# Fitting a nanobody to an acidic, methionine-rich surface

A surface that mixes oily side chains with negative charges poses a chemical problem: a binder must cover the first without stripping the second of water and leaving them unpaired. The bacterial nucleoid-associated protein B1H09_07065 presented such a site, with methionines lying among aspartates and glutamates, and a glycine loop offering little but backbone.

No binder described here was made or tested; the structures and binding effects were all computed.

Target sequence: MKKMMAQAQKMQQDMMKAQEELAQERVEGSSGGGMVKVTVTGQSDVVGIKISPEVVDPEDVEMLEDMILAAVHDAVEKSKTVAEKKMGRLGVPGGLGGLM

Starting nanobody: EVQVVESGGGLVQPGGSLRLSCAASGFTFSENLVLLGWYRQAPGNQHERVAIILRGGTTRYPDSVKGRFTISRDNAKNTGYLQMNSLKSEDTAVYYCATAPKNEGGYAKDYWGQGTQVTVSS

Co-folded model of the target and the binder:
Amino acid sequence: MKKMMAQAQKMQQDMMKAQEELAQERVEGSSGGGMVKVTVTGQSDVVGIKISPEVVDPEDVEMLEDMILAAVHDAVEKSKTVAEKKMGRLGVPGGLGGLM
Amino acid sequence: EVQVVESGGGLVQPGGSLRLSCAASGFTFSENLVLLGWYRQAPGNQHERVAIILRGGTTRYPDSVKGRFTISRDNAKNTGYLQMNSLKSEDTAVYYCATAPKNEGGYAKDYWGQGTQVTVSS
């Protein structure tokens, strides 16, 4: 009983530490050959966007929106992989850890 | 599956010309194309953008190739082109076509070809 509670607490602490570490990680996605770049955390929170002026066309804003979405998607997919690898080392099935 | 294939590279003397082609499949330029670009990489260097054509037809070039290179596309043939004139030894590189079609999921992923070698030497 006491041994099982200690193991449960350690697992919870390991999970919390892993989530804190993911929040500090930075993962970059891109689109348009690197002309739009998006940075997310290991928890897939967007923390930065950089856009090359050369892909900005005031007459076609939808194109820029499409490229930003692509860069966000790329960043989020990469961050999910980072989270899956981190959670896999703890024996947690991947996927959900990267979506928080 | 989206694919792009470059062709038209080769060996050319300084001052010569080449026309590269970028044949795309798995999507159509007229419906899905967001951006088409040509990039190059010489050994030991990073990728350098040498031309882009935006969905609306606007073209962009870095100073290193401006006035010598021309990007174009033919929507009916689903093919992009890079006309390279007044070639210099510094243009020697592997040239890549990249495109970002908007897919059924609503976002455009970059697709790169395998590259075509351009060598400018006497």

Residues are numbered sequentially along each chain, without an antibody numbering scheme. Every variant was built on the best nanobody so far, called the reference, and compared with it.

## The helical face and its flanks

Judged against the starting nanobody, tyrosine 107 to isoleucine in CDR3 was predicted to improve binding. Tyr107 had rested on the target's Leu69 and His73 and hydrogen-bonded to the histidine, whereas Ile107 kept only the packing against His73. These reduced contacts did not explain the gain, but the hydrogen bond was evidently dispensable. The variant became the reference.

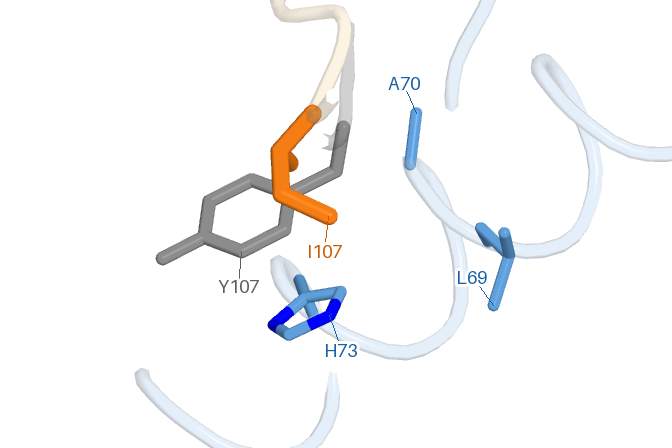
Tyrosine 107 to isoleucine, with the old side chain in gray, the new one in orange and target residues Leu69, Ala70 and His73 in blue. In every panel, a dashed line is a polar contact in that particular model; the description keeps to bonds found in a majority of the models.

With arginine 60 to tyrosine in CDR2, the modelled interaction suffered. Arg60 had donated hydrogen bonds to the target backbone at Glu54 and Val56. Tyrosine still lay against Glu54 but lost those bonds, and the binder's Ile52 lost its own contact with that glutamate. Arg60 stayed.

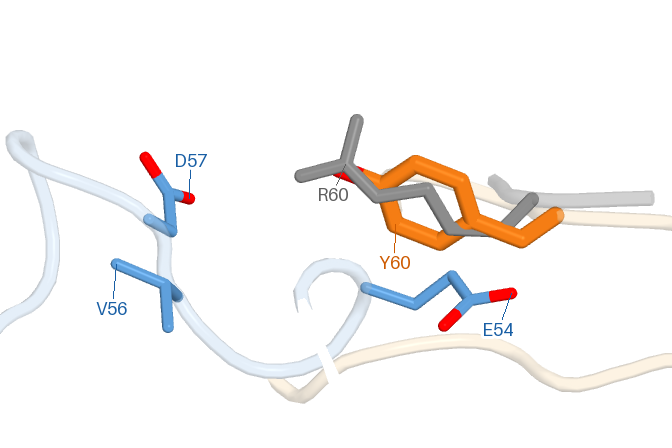
Arginine 60 to tyrosine, beside the target's Glu54, Val56 and Asp57.

The isoleucine 107 to proline variant performed worse than the reference in the predictions. Proline only grazed the target's His73, and a new salt bridge from the binder's Lys102 to the target's Glu62 did not make up the difference. Its ring, tied back to the backbone, may have lacked isoleucine's reach.

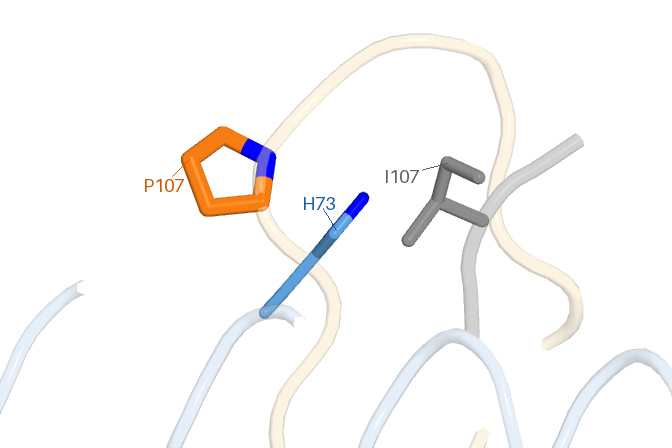
Isoleucine 107 to proline near the target's His73, with the old binder laid onto the new pose.

## The methionine patch, acidic rim and glycine loop

A variant combining leucine 35 to tryptophan, leucine 54 to tryptophan and aspartate 110 to serine was expected to perform worse than the reference. In CDR1, Trp35 lost leucine's contact with the target's Met35, while Trp54 in CDR2 added one with the target's Val55. Ser110 in CDR3 gave up the aspartate's hydrogen bonds to the target backbone at Gly32 and Gly33. The binder's Val34 also came away from the target's Asp66 and Met67. No single mutation could be blamed, and none was kept.

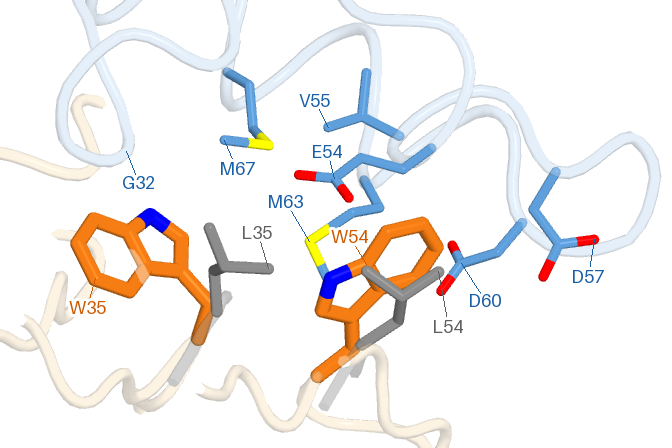
Leucine 35 to tryptophan and leucine 54 to tryptophan, among target residues including Gly32, Val55, Met63 and Met67.

The binder bearing arginine 55 to lysine in CDR2 was predicted to engage the target less tightly than the reference did. Arg55 had lain across the target's Met63 while forming salt bridges with Asp60 and Asp66. Lysine carried the same charge but merely skimmed this patch, suggesting that arginine's broad guanidinium group was better shaped to span the carboxylates.

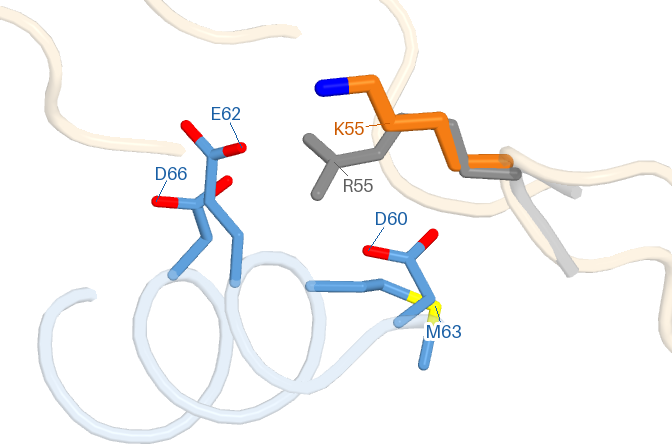
Arginine 55 to lysine, facing the target's Asp60, Glu62, Met63 and Asp66.

Had leucine 35 to aspartate been adopted, the target would, by prediction, have been held far more weakly. Leu35 had nestled against the target's Gly32, Met35 and Met67, but the variant could not be placed reliably on the target. A likely cause was the cost of burying a charge among methionines, on a surface that was already acidic.

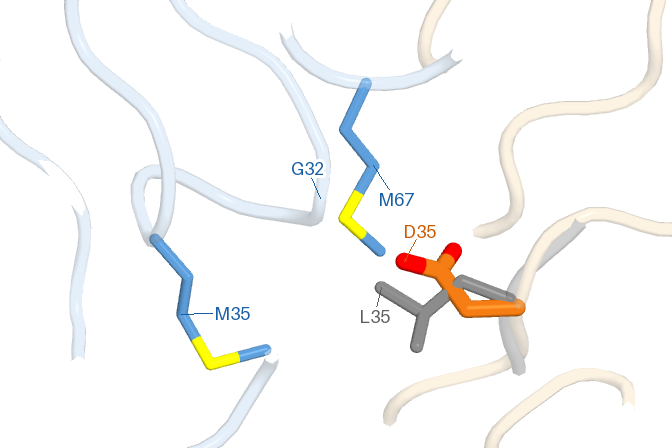
Leucine 35 to aspartate, with the target's Gly32, Met35 and Met67.

Judged against the reference, aspartate 110 to tyrosine greatly diminished the computed binding. The ring still touched the target's Gly32 and Gly33, but the hydrogen bonds to their backbone disappeared, as did the bond from the binder's framework Tyr39 to Gly32. New contacts with the target's Val55 and Asp57 did not compensate. Glycines give a ring little to pack around, so this loop probably depended on polar pairing.

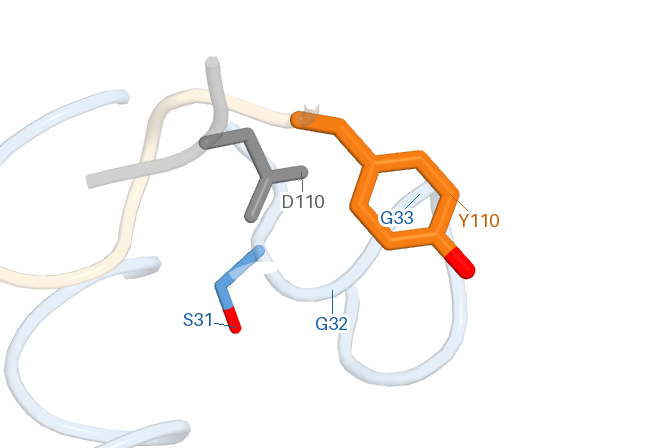
Aspartate 110 to tyrosine, against the target's Ser31, Gly32 and Gly33.

## Along CDR3 and CDR2

The predicted interaction suffered with isoleucine 107 to histidine. The new side chain made no lasting contact with the target, and the binder's Val34 lost touch with the target's Asp66. Like proline, histidine failed to preserve the packing on the target's His73, although tyrosine had shown that this contact alone was not enough to match isoleucine.

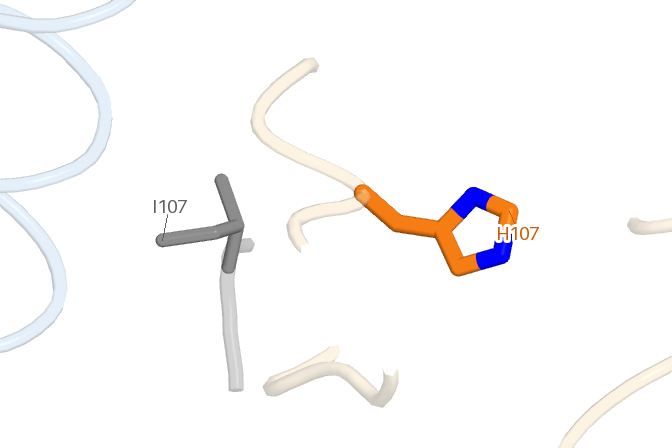
Isoleucine 107 to histidine, with the old binder laid onto the new pose and no target residue close enough to draw.

The asparagine 103 to methionine variant performed about on par with the reference in the predictions. Neither side chain settled against the target from this CDR3 position, so the added hydrophobic surface apparently had nothing to cover. Asn103 was retained.

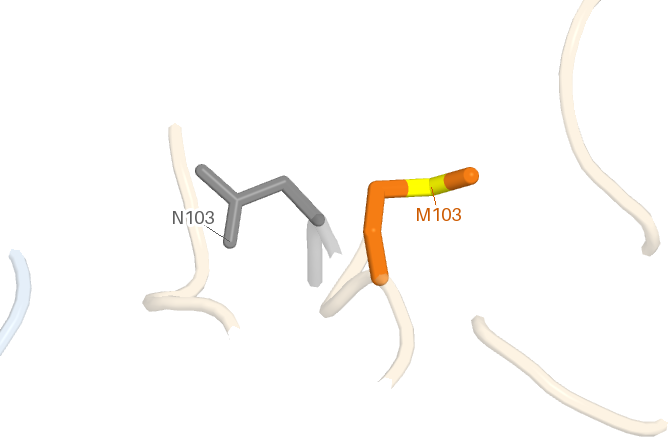
Asparagine 103 to methionine, with no target residue near enough to appear.

A variant with isoleucine 52 to valine, arginine 55 to phenylalanine and tyrosine 61 to phenylalanine, all in CDR2, was expected to perform far worse than the reference. Val52 still met the target's Met35 but fell short of Glu54, and Phe61 lost a faint contact with the same glutamate. Uncharged Phe55 could form no salt bridges with the target's Asp60 and Asp66. That was plausibly the largest cost, though the variant did not isolate it.

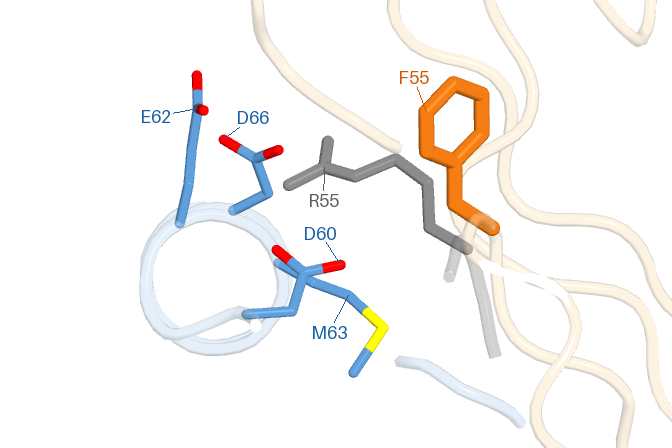
Arginine 55 to phenylalanine, with the target's Asp60, Glu62, Met63 and Asp66.

The binder bearing arginine 55 to glycine engaged the target less tightly than the reference did, as modelled. Removing the side chain erased the salt bridges and the packing on the target's Met63. No other contacts changed, which pointed to a direct contribution from arginine.

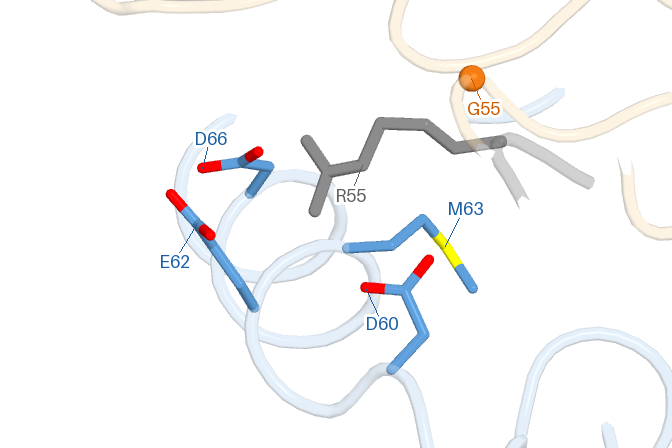
Arginine 55 to glycine, opposite the target's Asp60, Glu62, Met63 and Asp66.

With proline 101 to alanine in place, the target was predicted to be held more tightly. Neither residue made a stable contact with it, so the interface offered no explanation. Releasing proline's backbone constraint might have let CDR3 settle more comfortably. Ala101 joined Ile107 in the new reference.

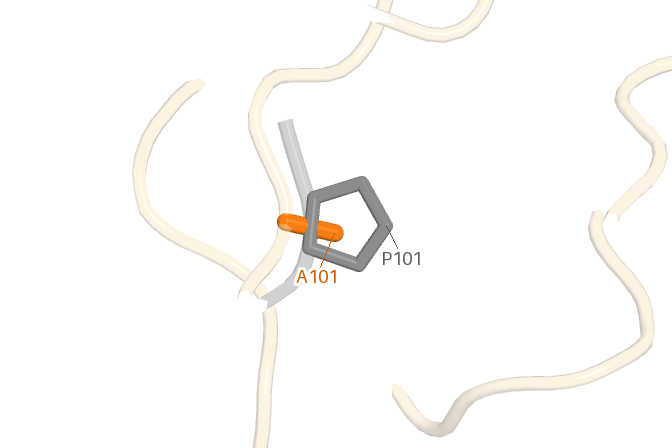
Proline 101 to alanine, with no target residue within drawing range.

## Around the methionines and their acidic neighbours

Judged against this reference, leucine 35 to tyrosine diminished the predicted binding. Tyrosine kept the contacts with the target's Met35 and Met67, reached Gly32 and hydrogen-bonded to the backbone of Gly33. Meanwhile, the binder's Ala100 lost contact with the target's Met67. Despite its added contacts, the ring may have been too bulky or polar for this spot.

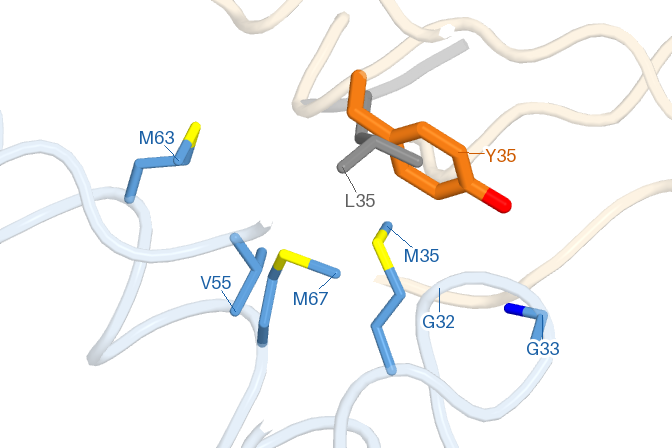
Leucine 35 to tyrosine, among target residues including Gly32, Gly33, Met35 and Met67.

The modelled interaction was essentially unaffected by arginine 60 to asparagine. The hydrogen bonds to the target backbone at Glu54 and Val56 vanished, but the binder's Leu35 and Leu54 gained packing on the target's Val55, perhaps offsetting the loss. Those missing bonds were therefore unlikely to be the whole explanation for tyrosine's earlier result at position 60. The reference kept Arg60.

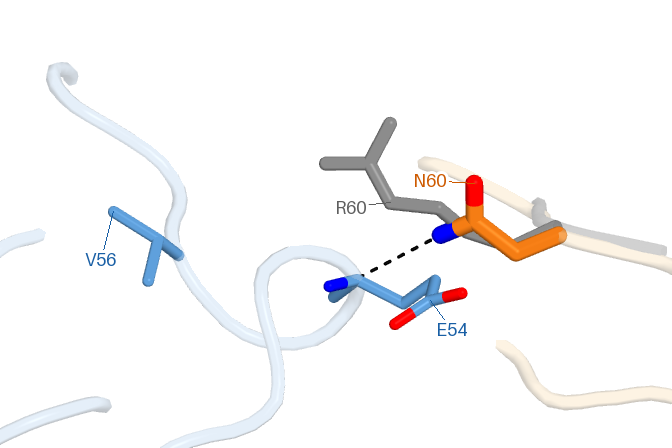
Arginine 60 to asparagine, beside the target's Glu54 and Val56.

The variant combining valine 34 to isoleucine, glycine 56 to aspartate and arginine 60 to lysine performed worse than the reference in the predictions. In CDR1, Ile34 touched the target's Asp66 and Met67 just as valine had. Lys60 kept the hydrogen bond to the target backbone at Glu54 but not at Val56. Asp56 brought a negative charge close to the target's Asp57, making repulsion a plausible but unproven contributor.

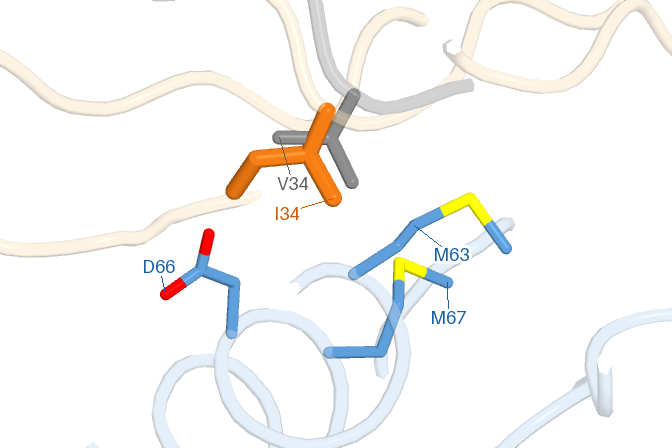
Valine 34 to isoleucine, with the target's Met63, Asp66 and Met67.

Together, arginine 55 to proline, alanine 100 to glutamine and alanine 108 to methionine were expected to perform far worse than the reference. No trustworthy bound arrangement emerged, so the new contacts could not be read. Proline necessarily removed arginine's charge, and the larger CDR3 side chains may have crowded the target helix around Met67 and Ala70.

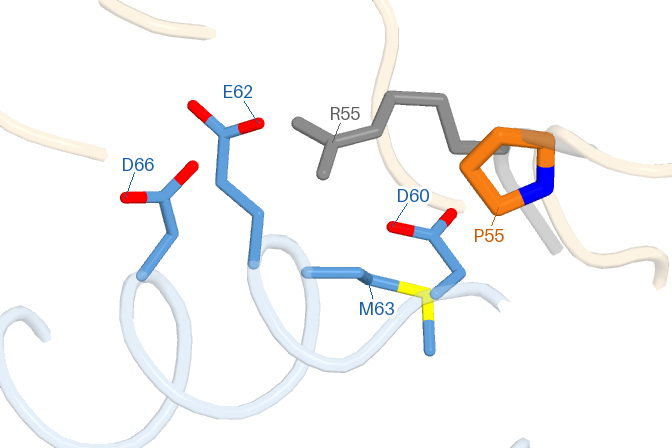
Arginine 55 to proline, with the target's Asp60, Glu62, Met63 and Asp66.

The binder bearing arginine 55 to tyrosine was predicted to engage the target less tightly than the reference did. Tyrosine only brushed the target's Asp60 and Met63. As with the other replacements here, the likely cost was the loss of arginine's salt bridges, which a neutral hydroxyl could not reproduce.

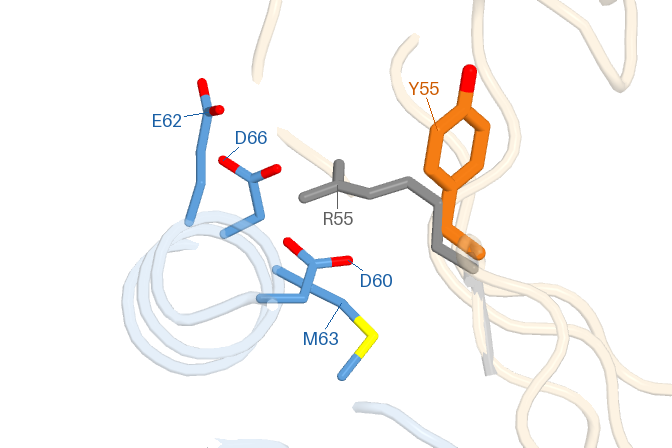
Arginine 55 to tyrosine, facing the target's Asp60, Glu62, Met63 and Asp66.

With valine 34 to leucine, leucine 35 to isoleucine and alanine 108 to glycine in place, the target was predicted to be held more tightly. Both CDR1 positions kept their old partners, while Leu34 added the target's Met63 and Ile35 added its Val55 and Met63. Gly108 remained at the fringe near the target's Ala70, and framework Trp112 lost contact with the target's Gly33. Fuller coverage of the hydrophobic patch was a reasonable explanation, though the individual contributions were unresolved. All three mutations entered the reference.

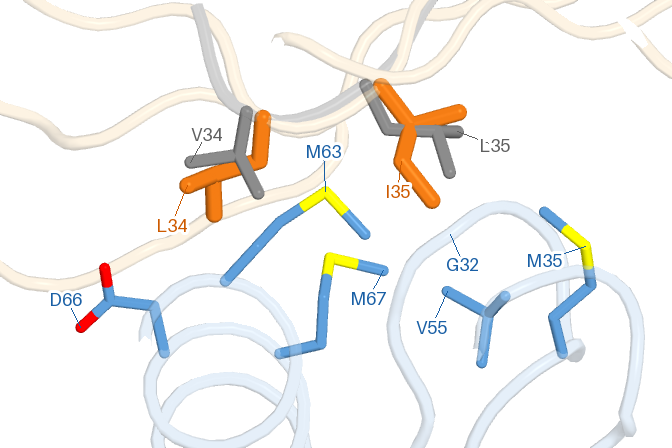
Valine 34 to leucine and leucine 35 to isoleucine, among target residues including Met35, Val55, Met63 and Met67.

Judged against that reference, leucine 34 to valine greatly diminished the predicted binding. The shorter side chain no longer reached the target's Met63. In addition, the binder's Ile35 parted from the target's Met35, and its Ala100 from the target's Met67. This reversal isolated Leu34 as important alongside Ile35 and Gly108, perhaps because it supported the surrounding packing. Leu34 stayed.

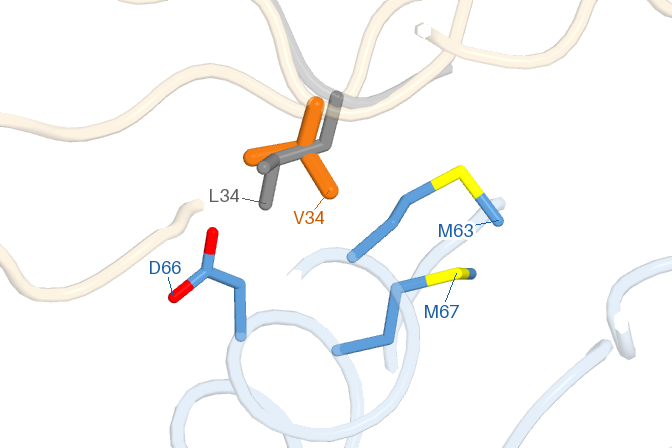
Leucine 34 to valine, against the target's Met63, Asp66 and Met67.

## The interface as a whole

The best design carried Leu34, Ile35, Ala101, Ile107 and Gly108. It was predicted to bind far better than the starting nanobody, although confidence in its modelled interface was only moderate.

Final nanobody: EVQVVESGGGLVQPGGSLRLSCAASGFTFSENLLILGWYRQAPGNQHERVAIILRGGTTRYPDSVKGRFTISRDNAKNTGYLQMNSLKSEDTAVYYCATAAKNEGGIGKDYWGQGTQVTVSS

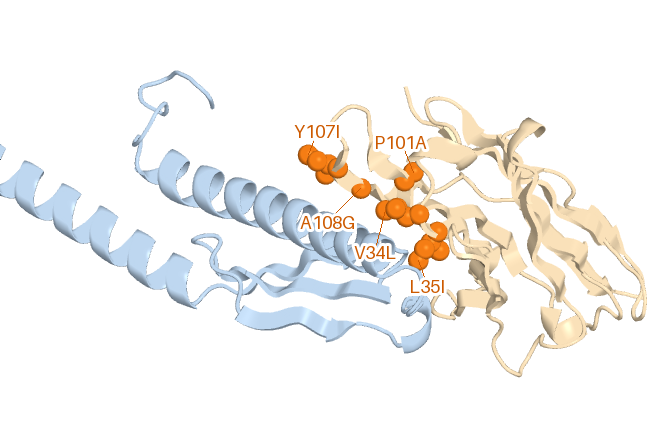
The whole final complex, with the target in pale blue, the binder in pale orange and the side chains that differ from the start as orange spheres.

The predictions favored medium-sized aliphatic side chains over the target's Met35, Val55, Met63 and Met67. The binder's Leu34 and Ile35 filled that role, supported by Ile52, Leu54 and Ala100. In CDR3, they also preferred isoleucine at position 107, against the target's His73, and alanine over proline at position 101.

Around this hydrophobic centre, the favored design met the target's acids with positive charge. The binder's Arg55, bridging to the target's Asp60, Glu62 and Asp66, had the clearest support, since even lysine fell short. Its Arg49 and Lys102 also formed salt bridges but were never varied. The target backbone was engaged by the binder's Asp110 at the glycine loop and by its Arg60, where asparagine did about as well.

The predictions argued against aspartate or an aromatic ring at binder position 35, valine at 34 beside Ile35, tyrosine at 60, and giving up Arg55 or Asp110. More tentatively, they discouraged added negative charge near the target's Asp57. Overall, they favored a close aliphatic fit on the methionines, with the surrounding salt bridges and glycine-loop hydrogen bonds kept intact.